The starting design was a 122-residue nanobody (VHH) set against a bacterial cupin type-2 domain-containing protein. Every structure and binding effect described here is a computational prediction, not a measurement.

Target sequence: MNIFENLPHIEQNSEYFHTLFQKENIEIVKILSNDLQNGEWYNQSEDEWVVLLEGEAQLEFTESARELKKGDYLFIPAYTKHRVSRTSSNALWLAVHFKPSSG

Starting nanobody: QVQLQESGGGLVQAGGSLRLSCAASGNLSSYRAVGWYRQAPGKERELVAGIIGGSSTDYADSVKGRFTISRDNAKNTVYLQMNSLKPEDTAVYYCAVSRFVSALYNGNYLYWGQGTQVTVSS

Folding the sequences together gives this model.
Amino acid sequence: MNIFENLPHIEQNSEYFHTLFQKENIEIVKILSNDLQNGEWYNQSEDEWVVLLEGEAQLEFTESARELKKGDYLFIPAYTKHRVSRTSSNALWLAVHFKPSSG
Amino acid sequence: QVQLQESGGGLVQAGGSLRLSCAASGNLSSYRAVGWYRQAPGKERELVAGIIGGSSTDYADSVKGRFTISRDNAKNTVYLQMNSLKPEDTAVYYCAVSRFVSALYNGNYLYWGQGTQVTVSS
């Protein structure tokens, strides 16, 4: 099994999602983004740990932005408003979504 | 945790258009996978259109080029624009959501709407 294999050809300004693993409250997804511009804002109820495996991207937060290059990772806590504001043509992400602990 | 209510169904002549809406009672942005399904009398429920995130869409072959799924997280609403309707499109249409992307593969959505009837007369 290899994250870099079986990548589809997708149109510009679009994304592709494929679940690599899902059990209970955890989902691991690979995401391919092709020249994405001004992605949707998210305010999700899950924690997210994400790494950029290929390409370049910008993540935008309410009052800041972060440039990402290959190998960069971050943790996005639940209810943190963010979006992918742009990517290169070959951006490949691995994202882990999981519910935060109650309490 | 979320209630879904479809609207916009009704009777339309073949060749006509309808826009279905699905209003979510909660935070739609928590649900990465959204699907529209339909079930005609005597048939199994089938996927019509799915959207993952904001832009990753998939359509049944029978509706490609005629139907468009979209979502507006700010309004907690999902849409299905249906153009060039045919009598074969007559069915009850359901929206469904899941926080899991895998729902589009396996049909296991966390929440389903009540359905809205679409009837296309010839």

Numbering runs sequentially along each chain, without an antibody scheme. All three binding loops met the target. In CDR1, Asn27, Ser29 and Ser30 hydrogen-bonded to the target backbone at Asn43 or Ser45, and Arg32 formed a salt bridge with target Glu46. In CDR2, Ile52 and Ser56 rested on target Phe17. CDR3 lay across the target's strands, with Phe100 against target Gln22, Asn25 and Glu27, and Val101 against target Phe17 and Val29.

## Trial 1: p.Arg99Gly/p.Tyr109Asn

Binder Arg99 bonded to the backbone of target Asn25 and paired with Glu46, but sat near the like-charged Lys99. Binder Tyr109 had no lasting contact. The variant was predicted to perform better than the starting design and became the current lead.

Gly99 only grazed the target, Asn109 leaned on target Lys99, and binder Arg32 switched its salt bridge to target Glu48. Relief of charge repulsion or crowding may have helped, though neither mutation was tested alone.

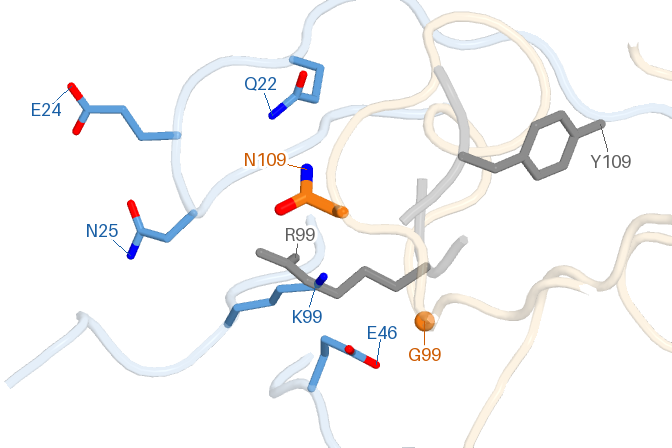
Close-up of p.Arg99Gly/p.Tyr109Asn, with old side chains gray, new ones orange, and target residues including Asn25, Glu46 and Lys99 blue. Here and below, any dashes link polar atoms that lie close in one sampled model; the description keeps to bonds found in a majority of the models.

## Trial 2: p.Phe100Leu/p.Ser102Phe

Binder Phe100 now nestled among target Gln22, Asn25, Ile26, Glu27, Glu46, His97 and Lys99. Binder Ser102 touched target Thr19 and Gln22 and hydrogen-bonded to Glu27. Placed in the current lead, these mutations shifted predicted binding very unfavorably.

No reliable binding arrangement emerged. Losing the ring at 100, crowding the site at 102, or both could have been responsible.

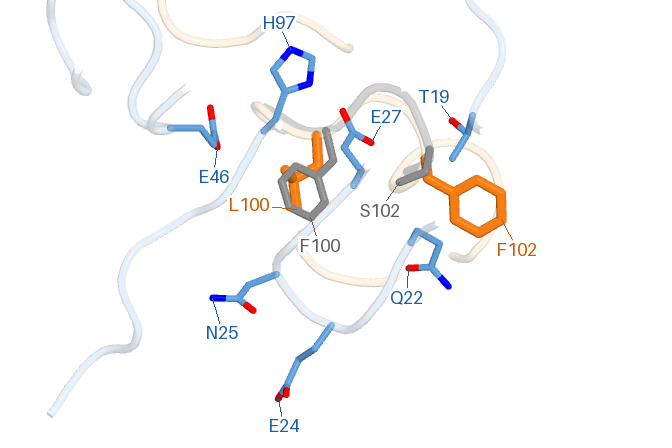
The p.Phe100Leu/p.Ser102Phe sites beside target Thr19, Gln22, Glu27 and His97.

## Trial 3: p.Ile52Leu/p.Phe100Leu

Binder Ile52 lay against target Phe17, and Phe100 occupied its broad site. Modelling suggested that, with leucine at both positions, the binder lost much of its affinity.

It could not be placed with confidence. The mutation shared with trial 2 cast suspicion on Leu100, without clearing Leu52.

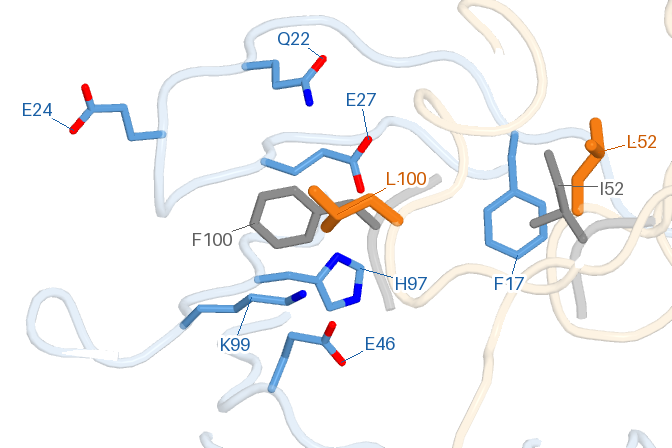
The p.Ile52Leu/p.Phe100Leu sites with target Phe17, Glu27 and His97.

## Trial 4: p.Asn108Asp/p.Asn109Tyr

In CDR3, Asn108 brushed target Gln22 and Asn109 touched target Lys99. Modelled in complex, the variant seemed a weaker binder than the current lead.

Neither new residue held a contact, and binder Asn106 lost its hydrogen bond to target Gln22. These losses may have outweighed the restored salt bridge from binder Arg32 to target Glu46.

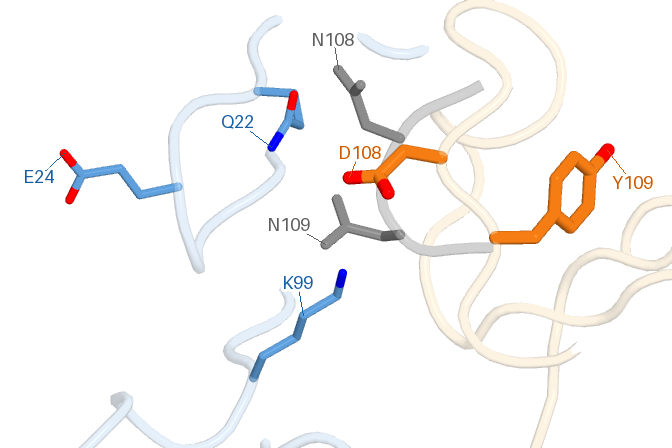
The p.Asn108Asp/p.Asn109Tyr sites with target Gln22, Glu24 and Lys99.

## Trial 5: p.Ser29Thr/p.Ser55Arg

Ser29 in CDR1 shared a backbone hydrogen bond with target Asn43, while Ser55 in CDR2 scarcely reached target Asn13 and Ser14. The variant was predicted to outperform the current lead and replaced it.

Thr29 kept the backbone bond. Arg55 reached along target Leu36, hydrogen-bonded to Asn13 and the backbones of Gln37 and Asn38, and formed a salt bridge with Glu40. Arginine's length and multiple hydrogen-bond donors plausibly suited this loop, although the pair must share the credit.

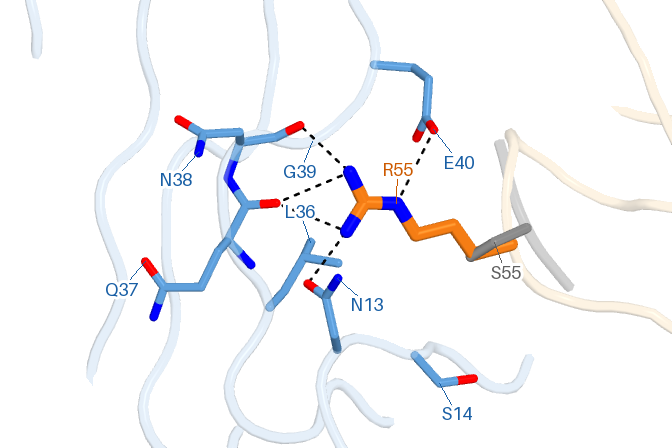
The p.Ser55Arg site with target Asn13 and the Leu36 to Glu40 loop.

## Trial 6: p.Ser30Asn/p.Arg32Asn

Binder Ser30 skimmed target Asn43 to Ser45, while Arg32 paired with target Glu46 and Glu48 and bonded to His97. Introduced into the current lead, the mutations shifted computed binding unfavorably.

Both asparagines landed elsewhere, Asn30 by target Glu15 to Phe17 and Asn32 by target Phe17 to Thr19. Removing the positive anchor probably allowed the binder to shift away from the acidic patch.

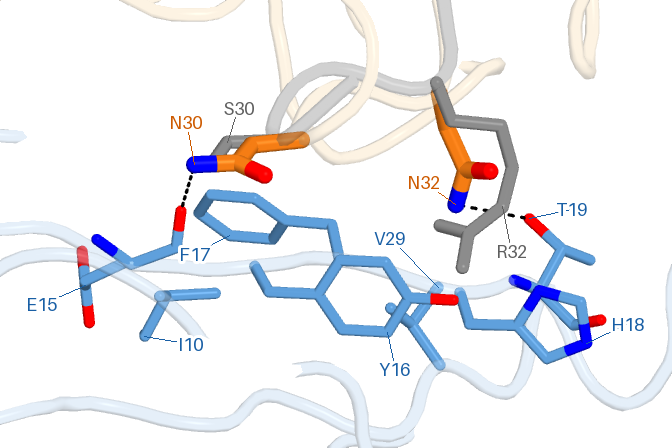
The p.Ser30Asn/p.Arg32Asn sites near target Glu15 to Thr19, with the old binder laid onto the new pose.

## Trial 7: p.Ser30Arg

Binder Ser30, only lightly in touch with target Asn43 to Ser45, now changed alone. Modelling suggested that the binder gained affinity, and this variant became the current lead.

Arg30 hydrogen-bonded to the backbone of target Asn43 and lay against Tyr79. The longer side chain apparently used surface that serine could not reach.

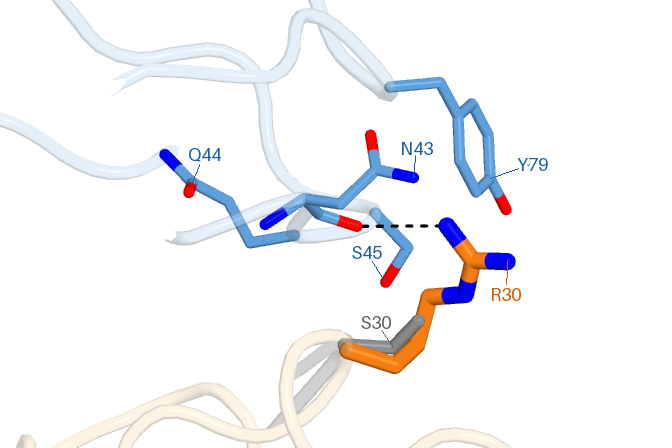
The p.Ser30Arg site with target Asn43, Gln44, Ser45 and Tyr79.

## Trial 8: p.Arg30Lys/p.Gly53Ile

Binder Arg30 engaged target Asn43 and Tyr79, and Gly53 in CDR2 grazed target Tyr42. In the model, the variant appeared a far weaker binder than the current lead.

Its placement was uncertain. Lysine preserved the charge, so crowding by the branched isoleucine was a plausible cause, but the two effects were not separated.

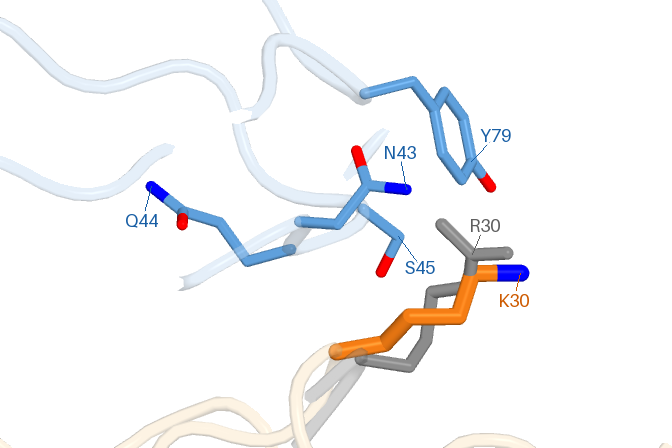
The p.Arg30Lys site near target Asn43 and Tyr79, with the variant laid onto the earlier pose.

## Trial 9: p.Arg55Ala/p.Phe100Glu

Binder Arg55 held the target loop around Glu40, and Phe100 sat beside target Glu27 and Glu46. The variant was predicted to perform far worse than the current lead.

No dependable complex resulted. Alanine could not supply arginine's side-chain bonds, and glutamate would bring negative charge to acidic neighbours; either might have been costly.

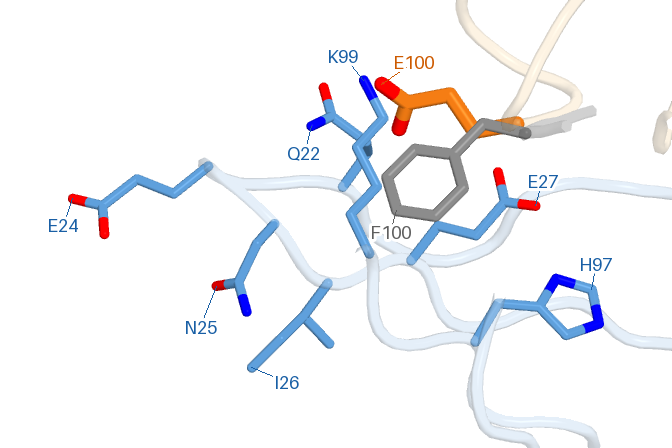
The p.Phe100Glu site near target Glu24, Glu27 and Lys99, with the variant laid onto the earlier pose.

## Trial 10: p.Arg30Tyr/p.Phe100Thr

Binder Arg30 touched target Asn43 and Tyr79, while Phe100 spanned the surface around target Glu27 and His97. In the current lead, these mutations moved predicted binding sharply for the worse.

The model offered no trustworthy placement. Threonine was probably too small to replace the ring, and the tyrosine's own effect remained unknown.

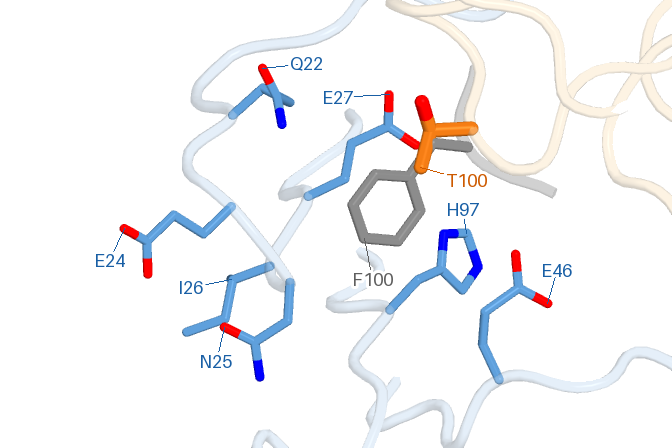
The p.Phe100Thr site with target Gln22, Glu27, Glu46 and His97.

## Trial 11: p.Arg30Val/p.Ser102Thr

Binder Arg30 contacted target Asn43 and Tyr79, and Ser102 bonded to target Thr19 and Glu27. Modelling suggested that the binder roughly retained its affinity, so the current lead stayed.

Val30 still touched target Tyr79 and made a backbone bond with Ser45, while Thr102 kept serine's partners. Position 30 may therefore depend more on packing than on charge, unless the mutations offset each other.

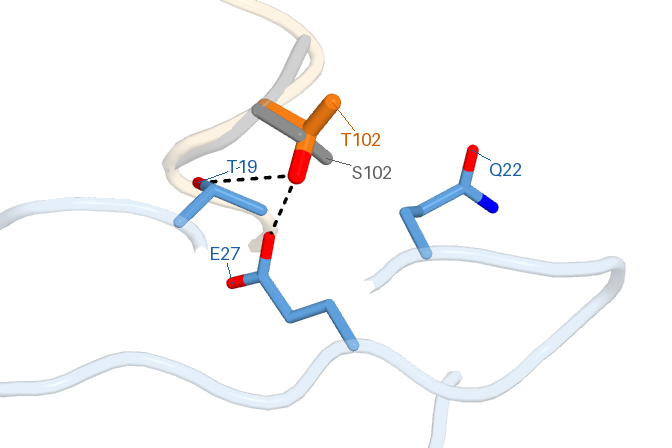
The p.Ser102Thr site with target Thr19, Gln22 and Glu27.

## Trial 12: p.Arg30Ser/p.Phe100Leu

Binder Arg30, resting on target Tyr79, reverted to serine, and the widely engaged Phe100 became leucine. Modelled with the target, this variant seemed a much weaker binder than the current lead.

Leu100 kept only target Glu27 and His97, Ser30 no longer reached target Tyr79, and binder Ser102 lost its hold on target Thr19. The reversion undid trial 7, and incomplete filling of the ring's site probably added to the cost.

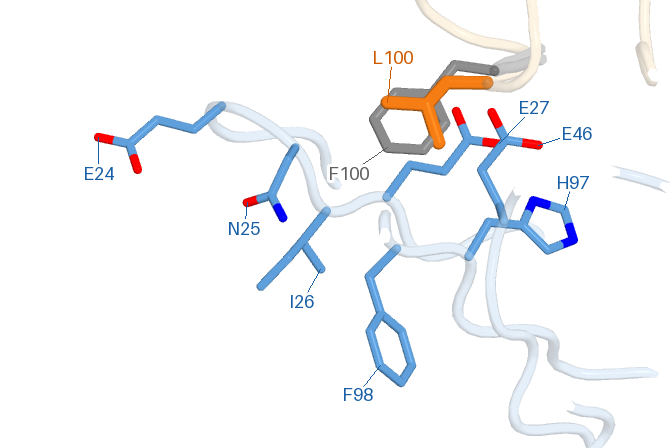
The p.Phe100Leu site with target Asn25, Ile26, Glu27 and His97.

## Trial 13: p.Gly99Pro

Binder Gly99 made only glancing contact with target Glu27 and Glu46. The proline variant was predicted to perform worse than the current lead.

Pro99 also touched little, but neighbouring Phe100 lost contact with target Glu46. Proline's constrained backbone may have hindered the ring from settling.

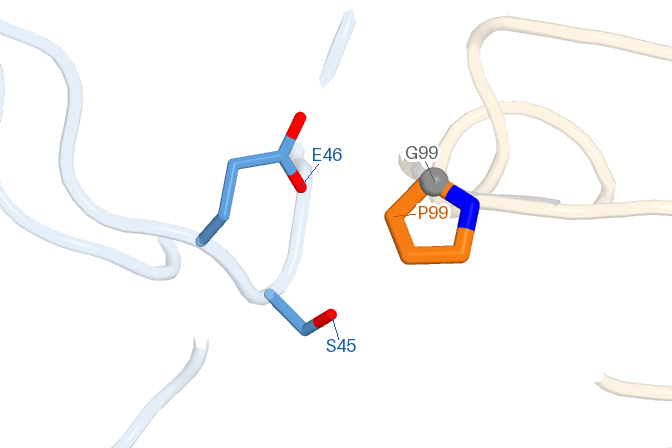
The p.Gly99Pro site with target Ser45 and Glu46.

## Trial 14: p.Arg55Tyr

Binder Arg55 bonded to target Asn13, Ser14, Gln37, Asn38 and Glu40. Placing tyrosine there in the current lead caused a large unfavorable shift in predicted binding.

No convincing arrangement was found. This lone mutation suggested that bulk was insufficient, and that the loop favored arginine's charge and hydrogen-bond donors.

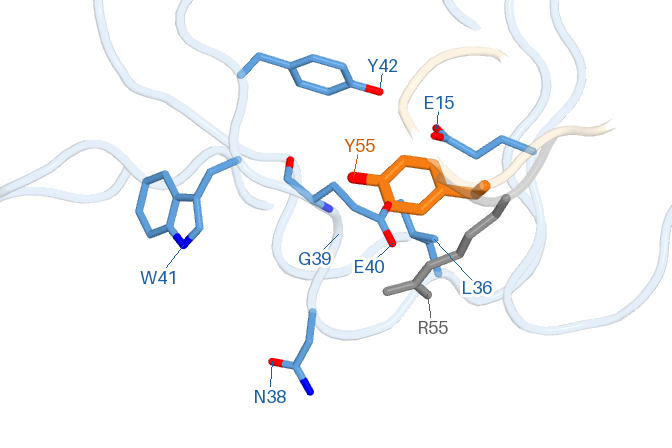
The p.Arg55Tyr site near target Leu36, Asn38 and Glu40, with the variant laid onto the earlier pose.

## Trial 15: p.Thr29Ser/p.Phe100Leu

Binder Thr29 touched target Tyr42 and bonded to the Asn43 backbone, while Phe100 filled its usual site. Modelling suggested that the binder lost a great deal of affinity relative to the current lead.

Ser29 kept the backbone bond but not the packing. Leu100 again reached only target Glu27 and His97, and binder Ser102 lost its backbone bond to target Thr19. The repeated pattern pointed toward the missing ring.

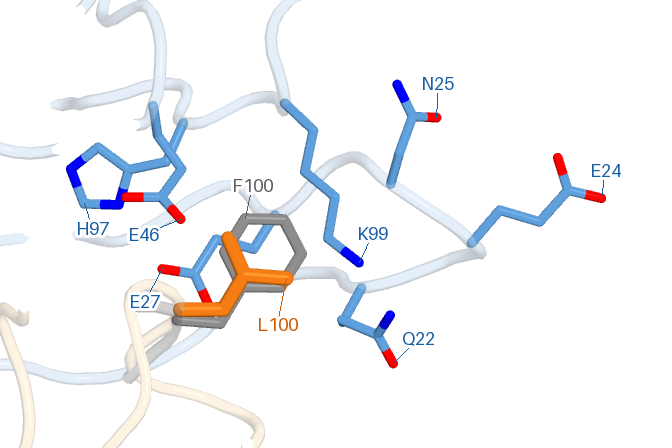
The p.Phe100Leu site with target Gln22, Glu27, His97 and Lys99.

## Trial 16: p.Gly54His/p.Gly99His

Binder Gly54 brushed target Glu40, and Gly99 brushed target Glu27 and Glu46. The modelled variant appeared a weaker binder than the current lead.

His54 met target Glu40 and Tyr42, and His99 met target Lys99. However, binder Thr29 lost its backbone bond, Phe100 lost target Asn25 and Ile26, and binder Arg32 approached the like-charged target Lys99. Added bulk seemingly displaced more useful contacts.

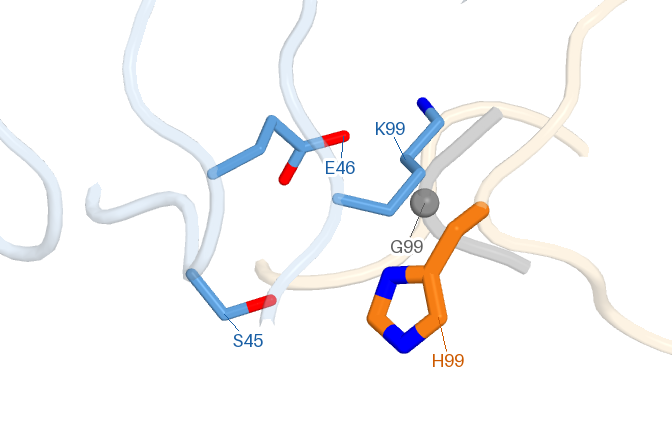
The p.Gly99His site with target Ser45, Glu46 and Lys99.

## Trial 17: p.Phe100Ser

Binder Phe100, surrounded by target residues including Gln22, Glu27 and His97, changed alone. The variant was predicted to perform far worse than the current lead.

It had no well-defined position on the target. Here the loss belonged to position 100, presumably because serine could not cover the ring's broad surface.

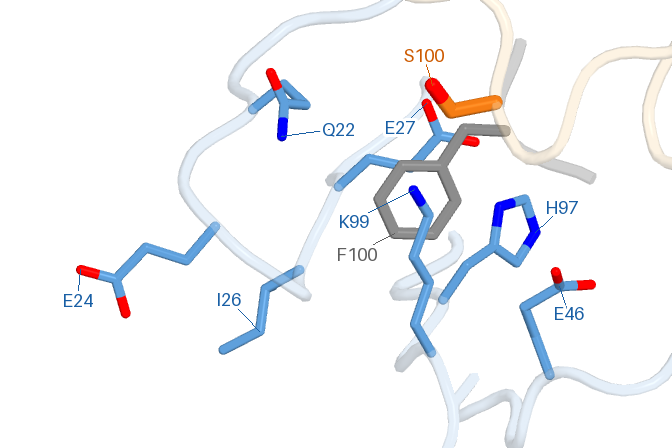
The p.Phe100Ser site near target Gln22, Glu27 and His97, with the variant laid onto the earlier pose.

## Trial 18: p.Val101Asn

Binder Val101 sat on target Phe17 and Val29, its backbone bonded to Glu27. In the current lead, asparagine shifted computed binding strongly for the worse.

The complex could not be modelled reliably. A polar amide on this hydrophobic patch would probably give up water without finding replacement hydrogen bonds.

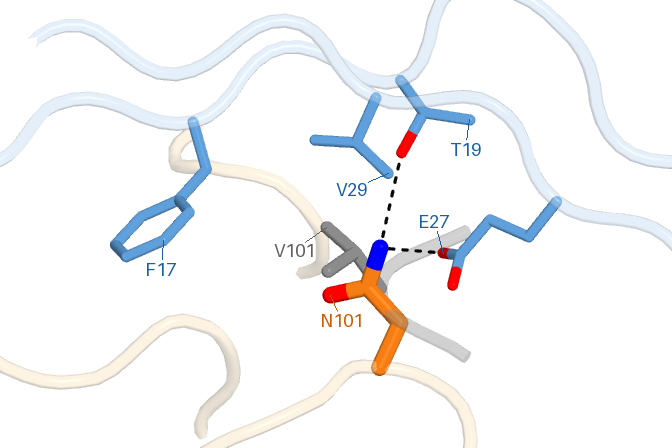
The p.Val101Asn site with target Phe17, Thr19, Glu27 and Val29.

## Trial 19: p.Gly54Leu/p.Phe100Leu

Binder Gly54 lay just within reach of target Glu40, and Phe100 covered the site around target Glu27. Modelling suggested that the binder lost much of its affinity, and the current lead was kept.

No secure placement emerged. The result matched every other Leu100 variant, though bulk at 54 may have contributed.

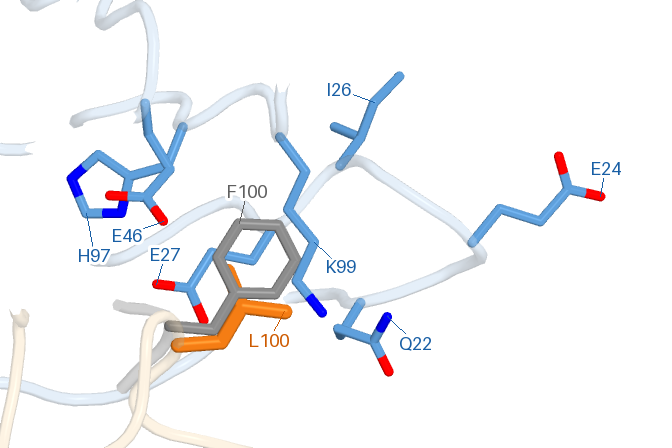
The p.Phe100Leu site near target Ile26, Glu27 and His97, with the variant laid onto the earlier pose.

## The final design and what the target favors

The best design overall came from trial 7 and was predicted to bind far better than the start. It carried p.Ser29Thr/p.Ser30Arg/p.Ser55Arg/p.Arg99Gly/p.Tyr109Asn.

Final sequence: QVQLQESGGGLVQAGGSLRLSCAASGNLTRYRAVGWYRQAPGKERELVAGIIGGRSTDYADSVKGRFTISRDNAKNTVYLQMNSLKPEDTAVYYCAVSGFVSALYNGNNLYWGQGTQVTVSS

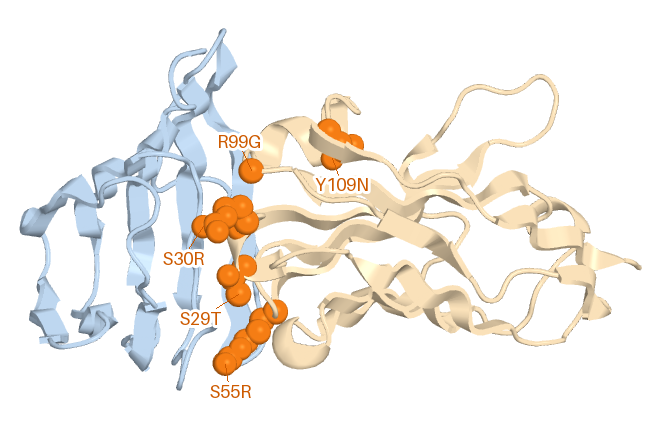
The whole final complex, with the target pale blue, the binder pale orange, and side chains that differ from the start as orange spheres.

The predictions favor a CDR3 core with aromatic Phe100 spread over target Glu27, His97 and their neighbours, and hydrophobic Val101 on target Phe17 and Val29. Beside these, they favor flexible glycine at binder position 99 and a small hydroxyl side chain, serine or threonine, at 102.

Around that core, they favor binder Arg55 for the target's Glu40 loop, Arg32 for target Glu46 and His97, and a side chain at 30 that reaches target Tyr79, with arginine best supported and valine possible. Binder Thr29 holds the target's Asn43 backbone, while binder Ile52 and Ser56 cover target Phe17.

The predictions argue against smaller, nonaromatic residues at 100, a polar amide at 101, proline at 99 and giving up Arg55. Less certainly, because those mutations came in pairs, they also disfavor removing Arg32 or adding large side chains at 53, 54, 99 or 102.